User: How does a nanobody grip a helical surface where greasy and aromatic side chains lie among acids and lysines? The target is a DUF4363 family protein from Ammoniphilus sp. CFH 90114.

Target sequence: MLLVSCVNPFKVPMTEQQDIKSWILKAEKEISKDNWREAQKIGNELSDGWGSIRKRISLNASSDEMTQMDIAIEQFKVYVKEEDKTVALAEVERLKQLWQTLASL

Starting nanobody: QVQLVESGGGLVQAGGSLRLSCGASGTISSLNLMGWYRQASGKQRELVASILRPGTIRYADSVKGRFTISRDNAKNTVYLQMNSLKPEDTAVYYCKAIQSIRGDLVDYWGQGTQVTVSS

Predicted complex (target, then binder):
Amino acid sequence: MLLVSCVNPFKVPMTEQQDIKSWILKAEKEISKDNWREAQKIGNELSDGWGSIRKRISLNASSDEMTQMDIAIEQFKVYVKEEDKTVALAEVERLKQLWQTLASL
Amino acid sequence: QVQLVESGGGLVQAGGSLRLSCGASGTISSLNLMGWYRQASGKQRELVASILRPGTIRYADSVKGRFTISRDNAKNTVYLQMNSLKPEDTAVYYCKAIQSIRGDLVDYWGQGTQVTVSS
């Protein structure tokens, strides 16, 4: 009943949330320019950044939401490696939608 | 490790059809993408078709409407139905699979199967 419940210790800090959001937005820009090496670096940064906050987010997210984000990042990295612009951009849009939901928790 | 075995190649007249199959074996849980690439003599290997899920299928522009990729996850097998074949489809067709292991992507390739389309 004390102050710990007034501060959610499981809330991901704003700086880590901004990193993931900014990587998703940068991925869209780099893929649009055919900058596939940068897009691959972003995919790795997304994978690492998500991994570092995943447990904290899972305390408030459903198992399905966690799995969907895991899959979306993996599929994004695959289609960036394949240099498929159309599908890679579709995966970016999926990442935006999933992250909007997960970041609100 | 994943091993890929192609079958179904051969000689066919222009306008004909062939169906390629590629079976995956080994440590095959969670294969992400499977697909077909081809390499004509003197050219670089190019994507023909790939499938991750039924809703995520890609075709090279040169084969759209003529080739159909499908996947049987229970058998870990990918198929390429090739219709209305043209001499320019002549190539060695390679099966590819991508597996994610701890966030790293690993490519696997088959040995290839020759498709020859005569006029």
């Amino acid at each position: 009943m004390l102050l710990v419940s007034c501060v959610n210790p499981f809330k991901v800090p704003m700086t880590e949330q901004q990193d993931i959001k900014s990587w998703i937005l940068k991925a869209e820009k780099e893929i649009s320019k055919d900058n596939w090496r940068e897009a691959q670096k972003i995919g790795n940064e997304l994978s690492d950044g998500w991994g570092s906050i995943r447990k904290r987010i899972s305390l408030n997210a459903s198992s399905d939401e966690m799995t969907q984000m895991d899959i979306a990042i993996e599929q994004f990295k695959v289609y960036v490696k394949e240099e498929d612009k159309t599908v890679a951009l579709a995966e970016v849009e999926r990442l935006k939608q999933l992250w909007q939901t997960l970041a609100s928790l | 490790q994943v091993q890929l075995v192609e079958s179904g190649g051969g000689l066919v007249q222009a306008g004909g059809s062939l169906r390629l199959s590629c079976g995956a074996s080994g440590t095959i849980s969670s294969l992400n993408l499977m697909g077909w690439y081809r390499q004509a003599s003197g050219k670089q290997r190019e994507l023909v078709a790939s499938i991750l899920r039924p809703g995520t299928i890609r075709y090279a522009d040169s084969v759209k409407g003529r080739f159909t990729i499908s996947r049987d996850n229970a058998k870990n097998t990918v198929y390429l139905q090739m219709n209305s074949l043209k001499p320019e489809d002549t190539a060695v067709y390679y099966c590819k699979a991508i597996q994610s292991i701890r966030g790293d992507l690993v490519d696997y390739w088959g040995q290839g199967t020759q498709v020859t389309v005569s006029s």

Advisor: It has to cover nonpolar patches while giving nearby charges a partner or access to water. Here the target offers Ile71, Val78, Tyr79 and Val87 among polar Glu74, Gln75, Lys77, Lys81, Glu82 and Asp84. Every structure and outcome that follows is an in silico prediction, not a measurement. Numbering runs sequentially along each chain, without an antibody scheme, and replacements are always in the nanobody.

User: With the starting design as parent, what does Lys96Arg + Asp107Tyr do in CDR3?

Advisor: Predicted affinity falls. The parent's Lys96 and Asp107 form salt bridges with the target's Glu82 and Lys81. Arginine keeps its position's charge and tyrosine does not, but the mutant cannot be placed reliably, and neither replacement can be singled out.

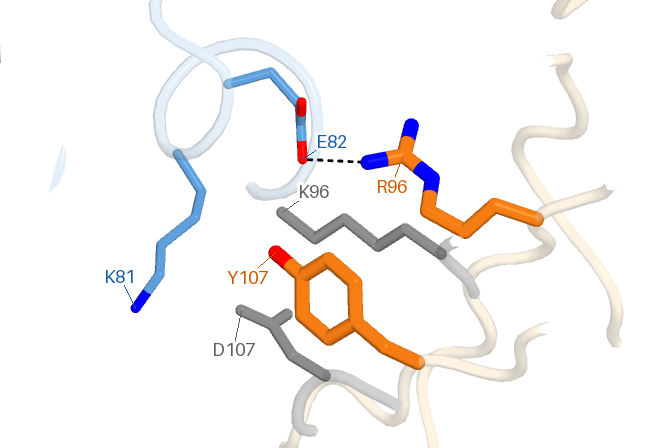
Lys96Arg + Asp107Tyr near Lys81 and Glu82, with old side chains gray, new ones orange and target residues blue. Here and below, any dashes link polar atoms that lie close in one sampled model; the text counts only contacts that most of the models share.

User: What about Leu105Gln, in the same loop?

Advisor: It is expected to hurt. Leu105 lies against the target's Lys77, Val78 and Lys81. The mutant's position is uncertain, but a polar amide probably suits valine and the lysines' hydrocarbon stems less well.

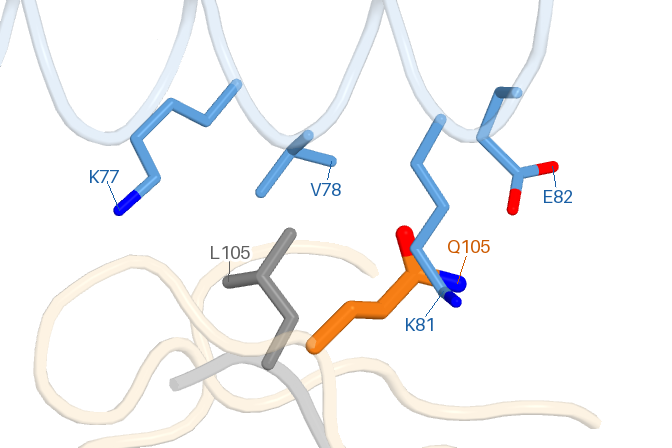
Leu105Gln, overlaid on the parent's pose, near target Lys77, Val78, Lys81 and Glu82.

User: And Asp107Trp?

Advisor: Predicted affinity is lower. No dependable pose emerges, though tryptophan cannot supply the charge that pairs with the target's Lys81.

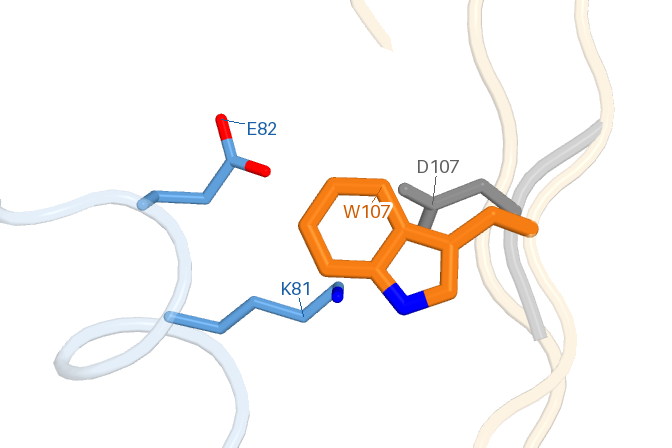
Asp107Trp, overlaid on the parent's pose, near target Lys81 and Glu82.

User: How does Ser50Leu fare in CDR2?

Advisor: This mutant is expected to be a weaker binder. Ser50 only grazes the target's Tyr79. Leucine may crowd that space, but the modelled complex is too uncertain to say.

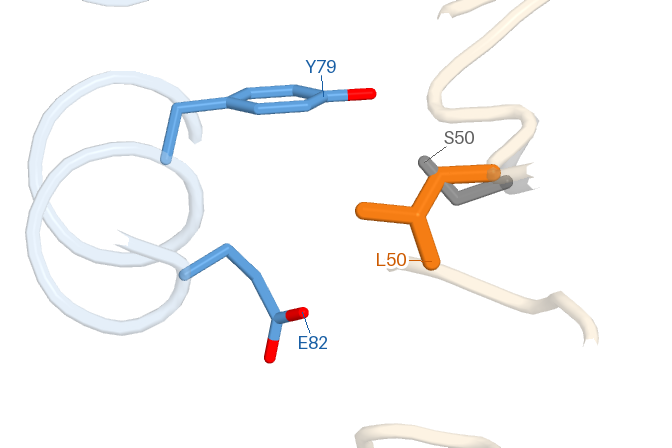
Ser50Leu, overlaid on the parent's pose, near target Tyr79 and Glu82.

User: What of Asn32Phe + Leu52Met, spanning CDR1 and CDR2?

Advisor: The pair is predicted to impair binding. Asn32 hydrogen-bonds to the target's Glu74, while Leu52 rests against Gln75 and Tyr79. Phenylalanine cannot make that bond, but with two changes and no settled pose, the cause stays open.

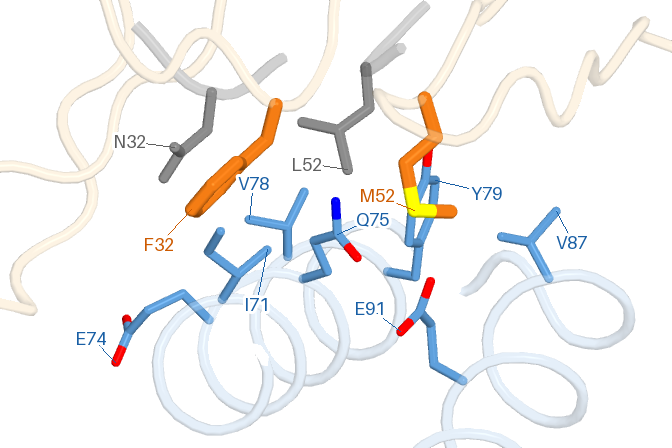
Asn32Phe + Leu52Met near target Ile71, Glu74, Gln75, Val78 and Tyr79.

User: And Asn32Asp?

Advisor: Predicted affinity falls. The placement is unreliable, but swapping a hydrogen-bond donor for an acid beside the target's Glu74 plausibly causes repulsion.

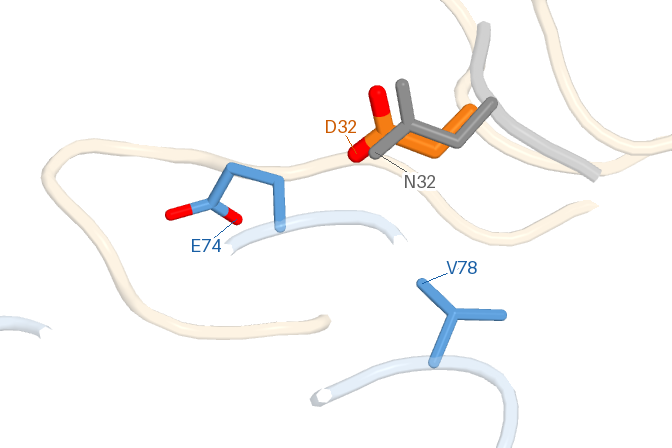
Asn32Asp near target Glu74 and Val78.

User: Asn32His?

Advisor: It is expected to hurt too, again without a clear pose. Histidine could donate a hydrogen bond to the target's Glu74, so its shape may be the difficulty.

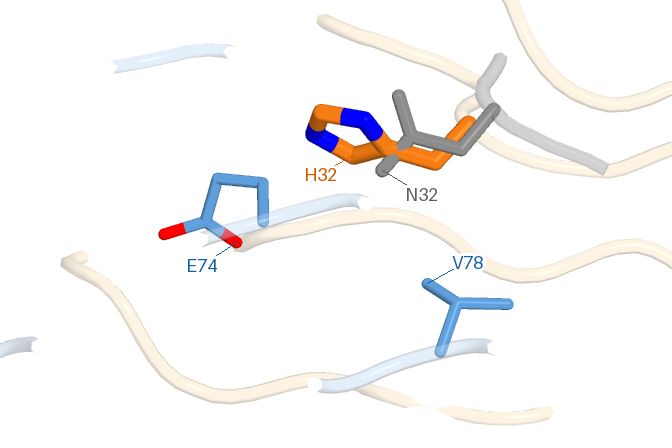
Asn32His near target Glu74 and Val78.

User: What does Pro54Tyr do in CDR2?

Advisor: Predicted affinity rises sharply. Pro54 has no consistent partner, whereas tyrosine meets the target's Ile71. Covering that nonpolar side chain seems to outweigh a lost hydrogen bond between the nanobody's Ser100 and the target's Glu74. This mutant becomes the parent.

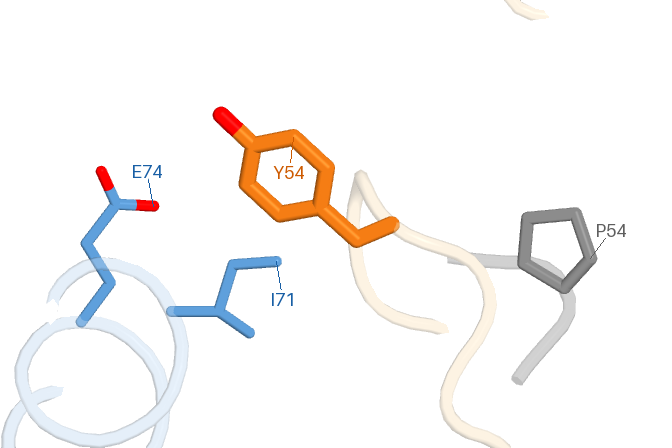
Pro54Tyr near target Ile71 and Glu74, with the old binder overlaid on the new pose.

User: How about Leu33Tyr in CDR1?

Advisor: It is predicted to impair binding. Both side chains touch the target's Val78 and Glu82, so the contacts do not explain the drop.

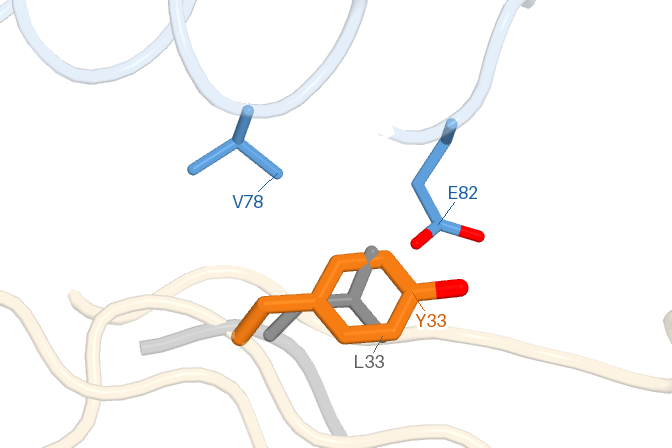
Leu33Tyr near target Val78 and Glu82.

User: And Lys96Gly?

Advisor: Predicted affinity is far lower, and the pose becomes uncertain. Glycine removes the salt bridge to the target's Glu82 and may also loosen the base of CDR3.

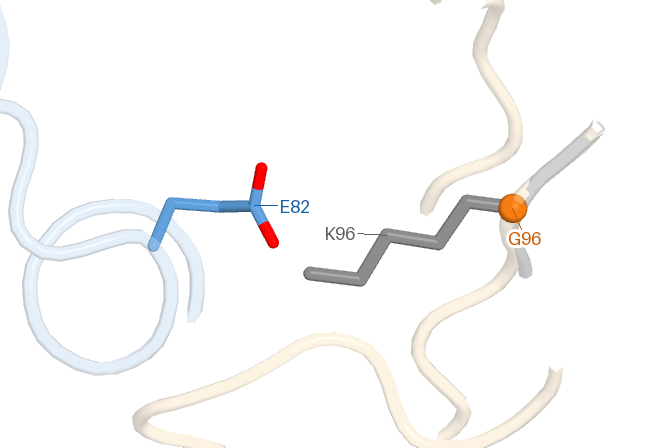
Lys96Gly, overlaid on the parent's pose, near target Glu82.

User: What about Leu33Ile?

Advisor: This is expected to be a much weaker binder, with no trustworthy placement. Isoleucine is as greasy as leucine but branches nearer the backbone, which may spoil the fit against the target's Val78 and Glu82.

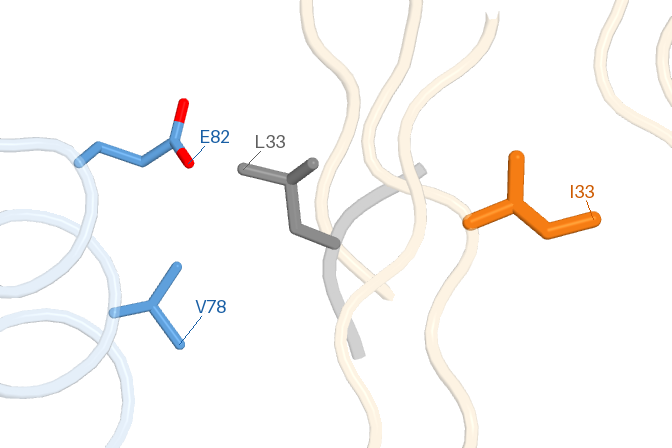
Leu33Ile, overlaid on the parent's pose, near target Val78 and Glu82.

User: What happens with Leu52Phe + Tyr54Pro?

Advisor: Predicted affinity falls. Phe52 keeps leucine's contacts with the target's Gln75, Val78 and Tyr79 and adds Glu74, while the nanobody's Leu33 gains Tyr79. Pro54 still touches Ile71, but giving up the helpful tyrosine is the likelier cost.

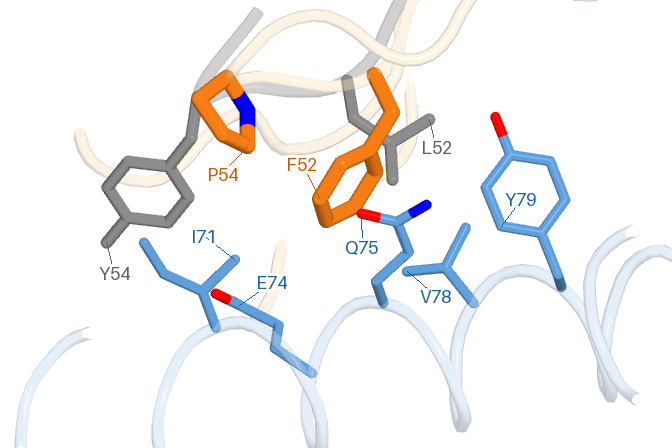
Leu52Phe + Tyr54Pro near target Ile71, Glu74, Gln75, Val78 and Tyr79.

User: And Asp107Tyr alone?

Advisor: It is expected to hurt badly. The complex is poorly defined, but as with tryptophan, losing the salt bridge to the target's Lys81 is a reasonable explanation.

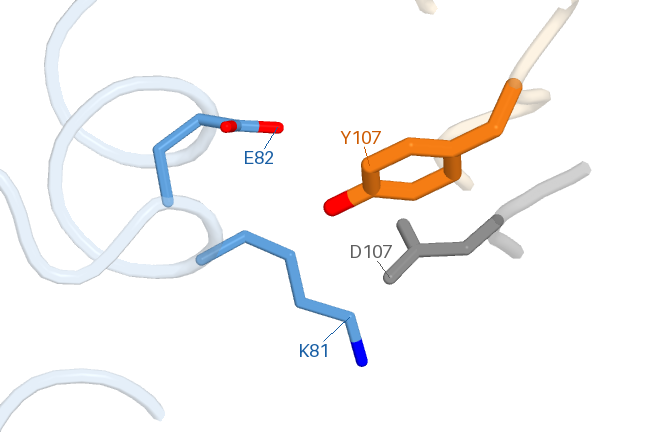
Asp107Tyr near target Lys81 and Glu82.

User: What about Leu33Gly + Asp107Gly?

Advisor: Predicted affinity falls steeply, with no reliable pose. The side chains that meet the target's Val78, Glu82 and Lys81 are gone, and either loss could matter.

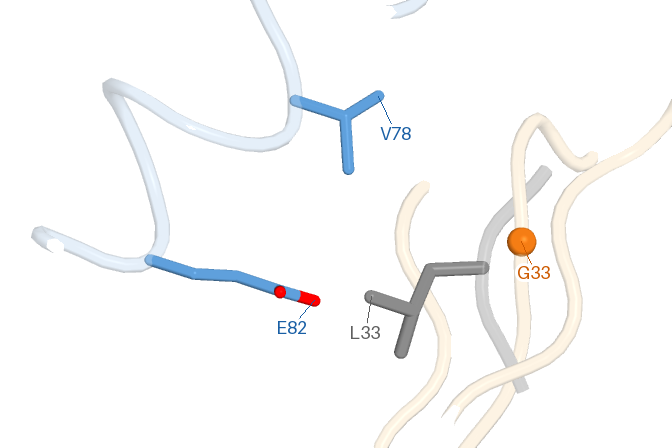
Leu33Gly near target Val78 and Glu82.

User: And Leu105Glu + Asp107Val?

Advisor: This mutant is expected to be a weaker binder. Glu105 gains a salt bridge to the target's Lys77 and a backbone hydrogen bond to Lys81, but loses leucine's contact with Val78. Val107 touches Lys81 without pairing its charge. The new bonds apparently do not repay the combined losses.

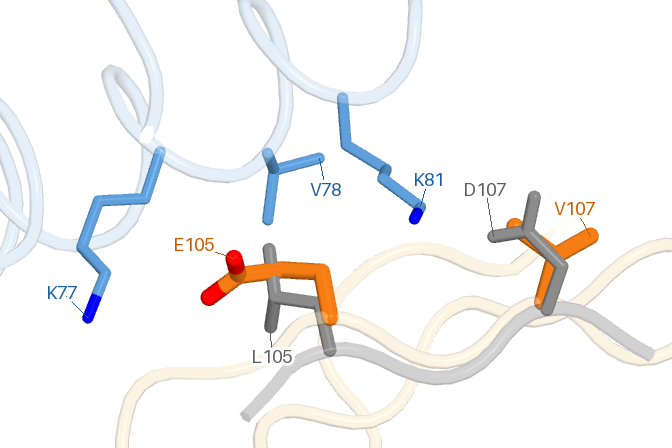
Leu105Glu + Asp107Val near target Lys77, Val78 and Lys81.

User: What does Leu52Phe do alone?

Advisor: It is predicted to improve binding. The ring keeps the target's Val78 and Tyr79 and trades Gln75 for Glu82, perhaps covering the patch more fully. The nanobody's Asn32 and Tyr54 pick up Gln75, Tyr54 hydrogen-bonds to Glu74, and Leu33 leaves Val78. This supports blaming Tyr54Pro in the earlier pair, and the mutant becomes the parent.

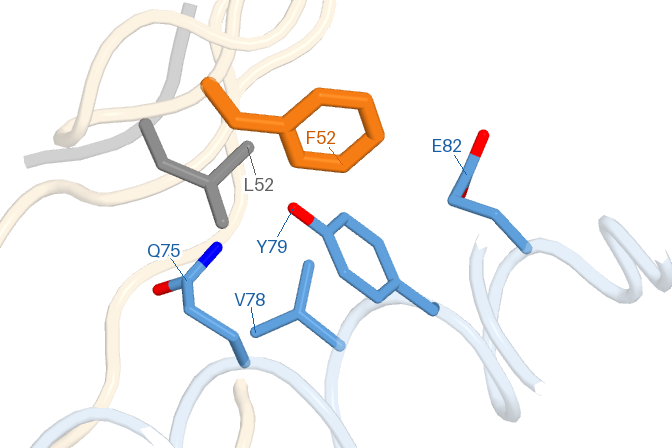
Leu52Phe near target Gln75, Val78, Tyr79 and Glu82.

User: How does Asn32Val + Leu33Tyr fare?

Advisor: Predicted affinity is higher, so both are carried forward. Val32 rests against the target's Glu74, giving up asparagine's Val78 contact and hydrogen bonds to Glu74 and Gln75. Tyr33 meets Val78, where leucine touched Glu82. In CDR2, Phe52 shifts from Glu82 to Gln75, Thr56 hydrogen-bonds to Gln75, and Tyr54 releases Glu74 and Gln75. Leu33Tyr was expected to hurt in an earlier parent, so either valine drives the gain or tyrosine depends on its new neighbors.

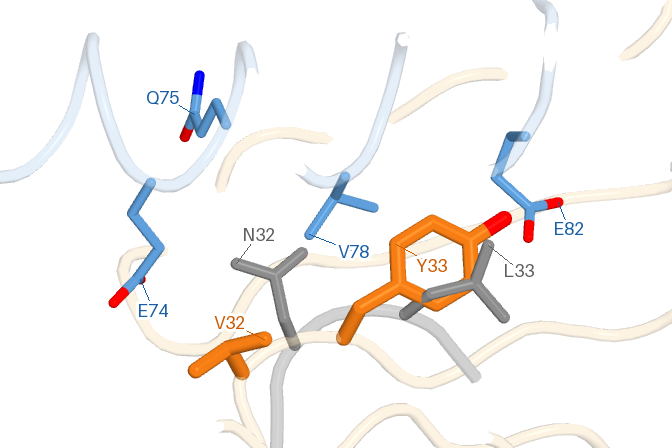
Asn32Val + Leu33Tyr near target Glu74, Gln75, Val78 and Glu82.

User: And Val32Leu + Tyr54Lys?

Advisor: Predicted affinity is much lower. The nanobody shifts, with position 32 moving from the target's Glu74 to Val87, and position 54 from Ile71 to Glu82, whose backbone accepts a hydrogen bond from the lysine. Losing the aromatic contact may contribute, though the two effects cannot be separated.

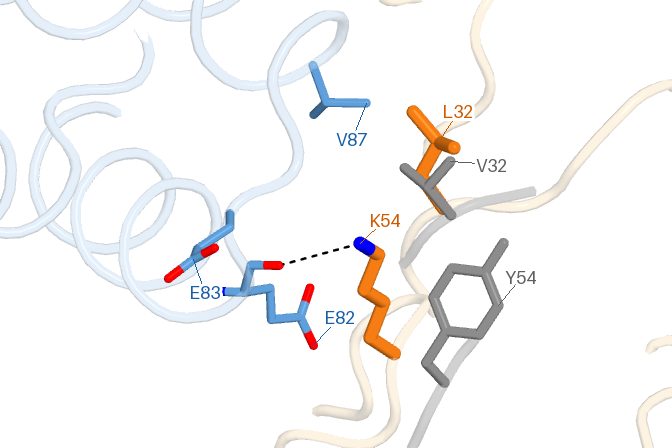
Val32Leu + Tyr54Lys near target Glu82, Glu83 and Val87, with the old binder overlaid on the new pose.

User: Which design comes out best overall?

Advisor: The one carrying Asn32Val + Leu33Tyr + Leu52Phe + Pro54Tyr. Its modelled interface is confident, and it is expected to be a much stronger binder than the start.

Final nanobody: QVQLVESGGGLVQAGGSLRLSCGASGTISSLVYMGWYRQASGKQRELVASIFRYGTIRYADSVKGRFTISRDNAKNTVYLQMNSLKPEDTAVYYCKAIQSIRGDLVDYWGQGTQVTVSS

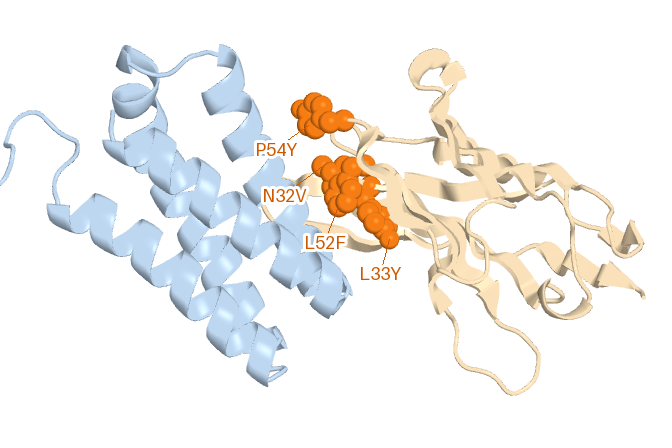
The final complex, with the target pale blue, the nanobody pale orange and changed side chains as orange spheres.

User: So what does this target want from a binder?

Advisor: The predictions favor aromatic cover for its nonpolar residues: the nanobody's Tyr54 on Ile71, and Phe52 across Gln75, Val78 and Tyr79. Val32 and Tyr33, supported only as a pair, meet Glu74 and Val78, while nonpolar Leu105 spans Lys77, Val78 and Lys81.

Around that core they favor matched charges, with Lys96 facing the target's Glu82 and Asp107 facing Lys81. The final model also pairs the nanobody's Arg53 with Glu74 and Arg58 with Asp84, and has hydrogen bonds from Tyr37 to Glu82, Thr56 to Gln75 and the Gly103 backbone to Lys77, though none of these positions is varied.

In the nanobody, the predictions argue against removing the charge at 96 or 107, a polar side chain at 105, aspartate or histidine at 32, isoleucine at 33, leucine at 50, and giving up the tyrosine at 54.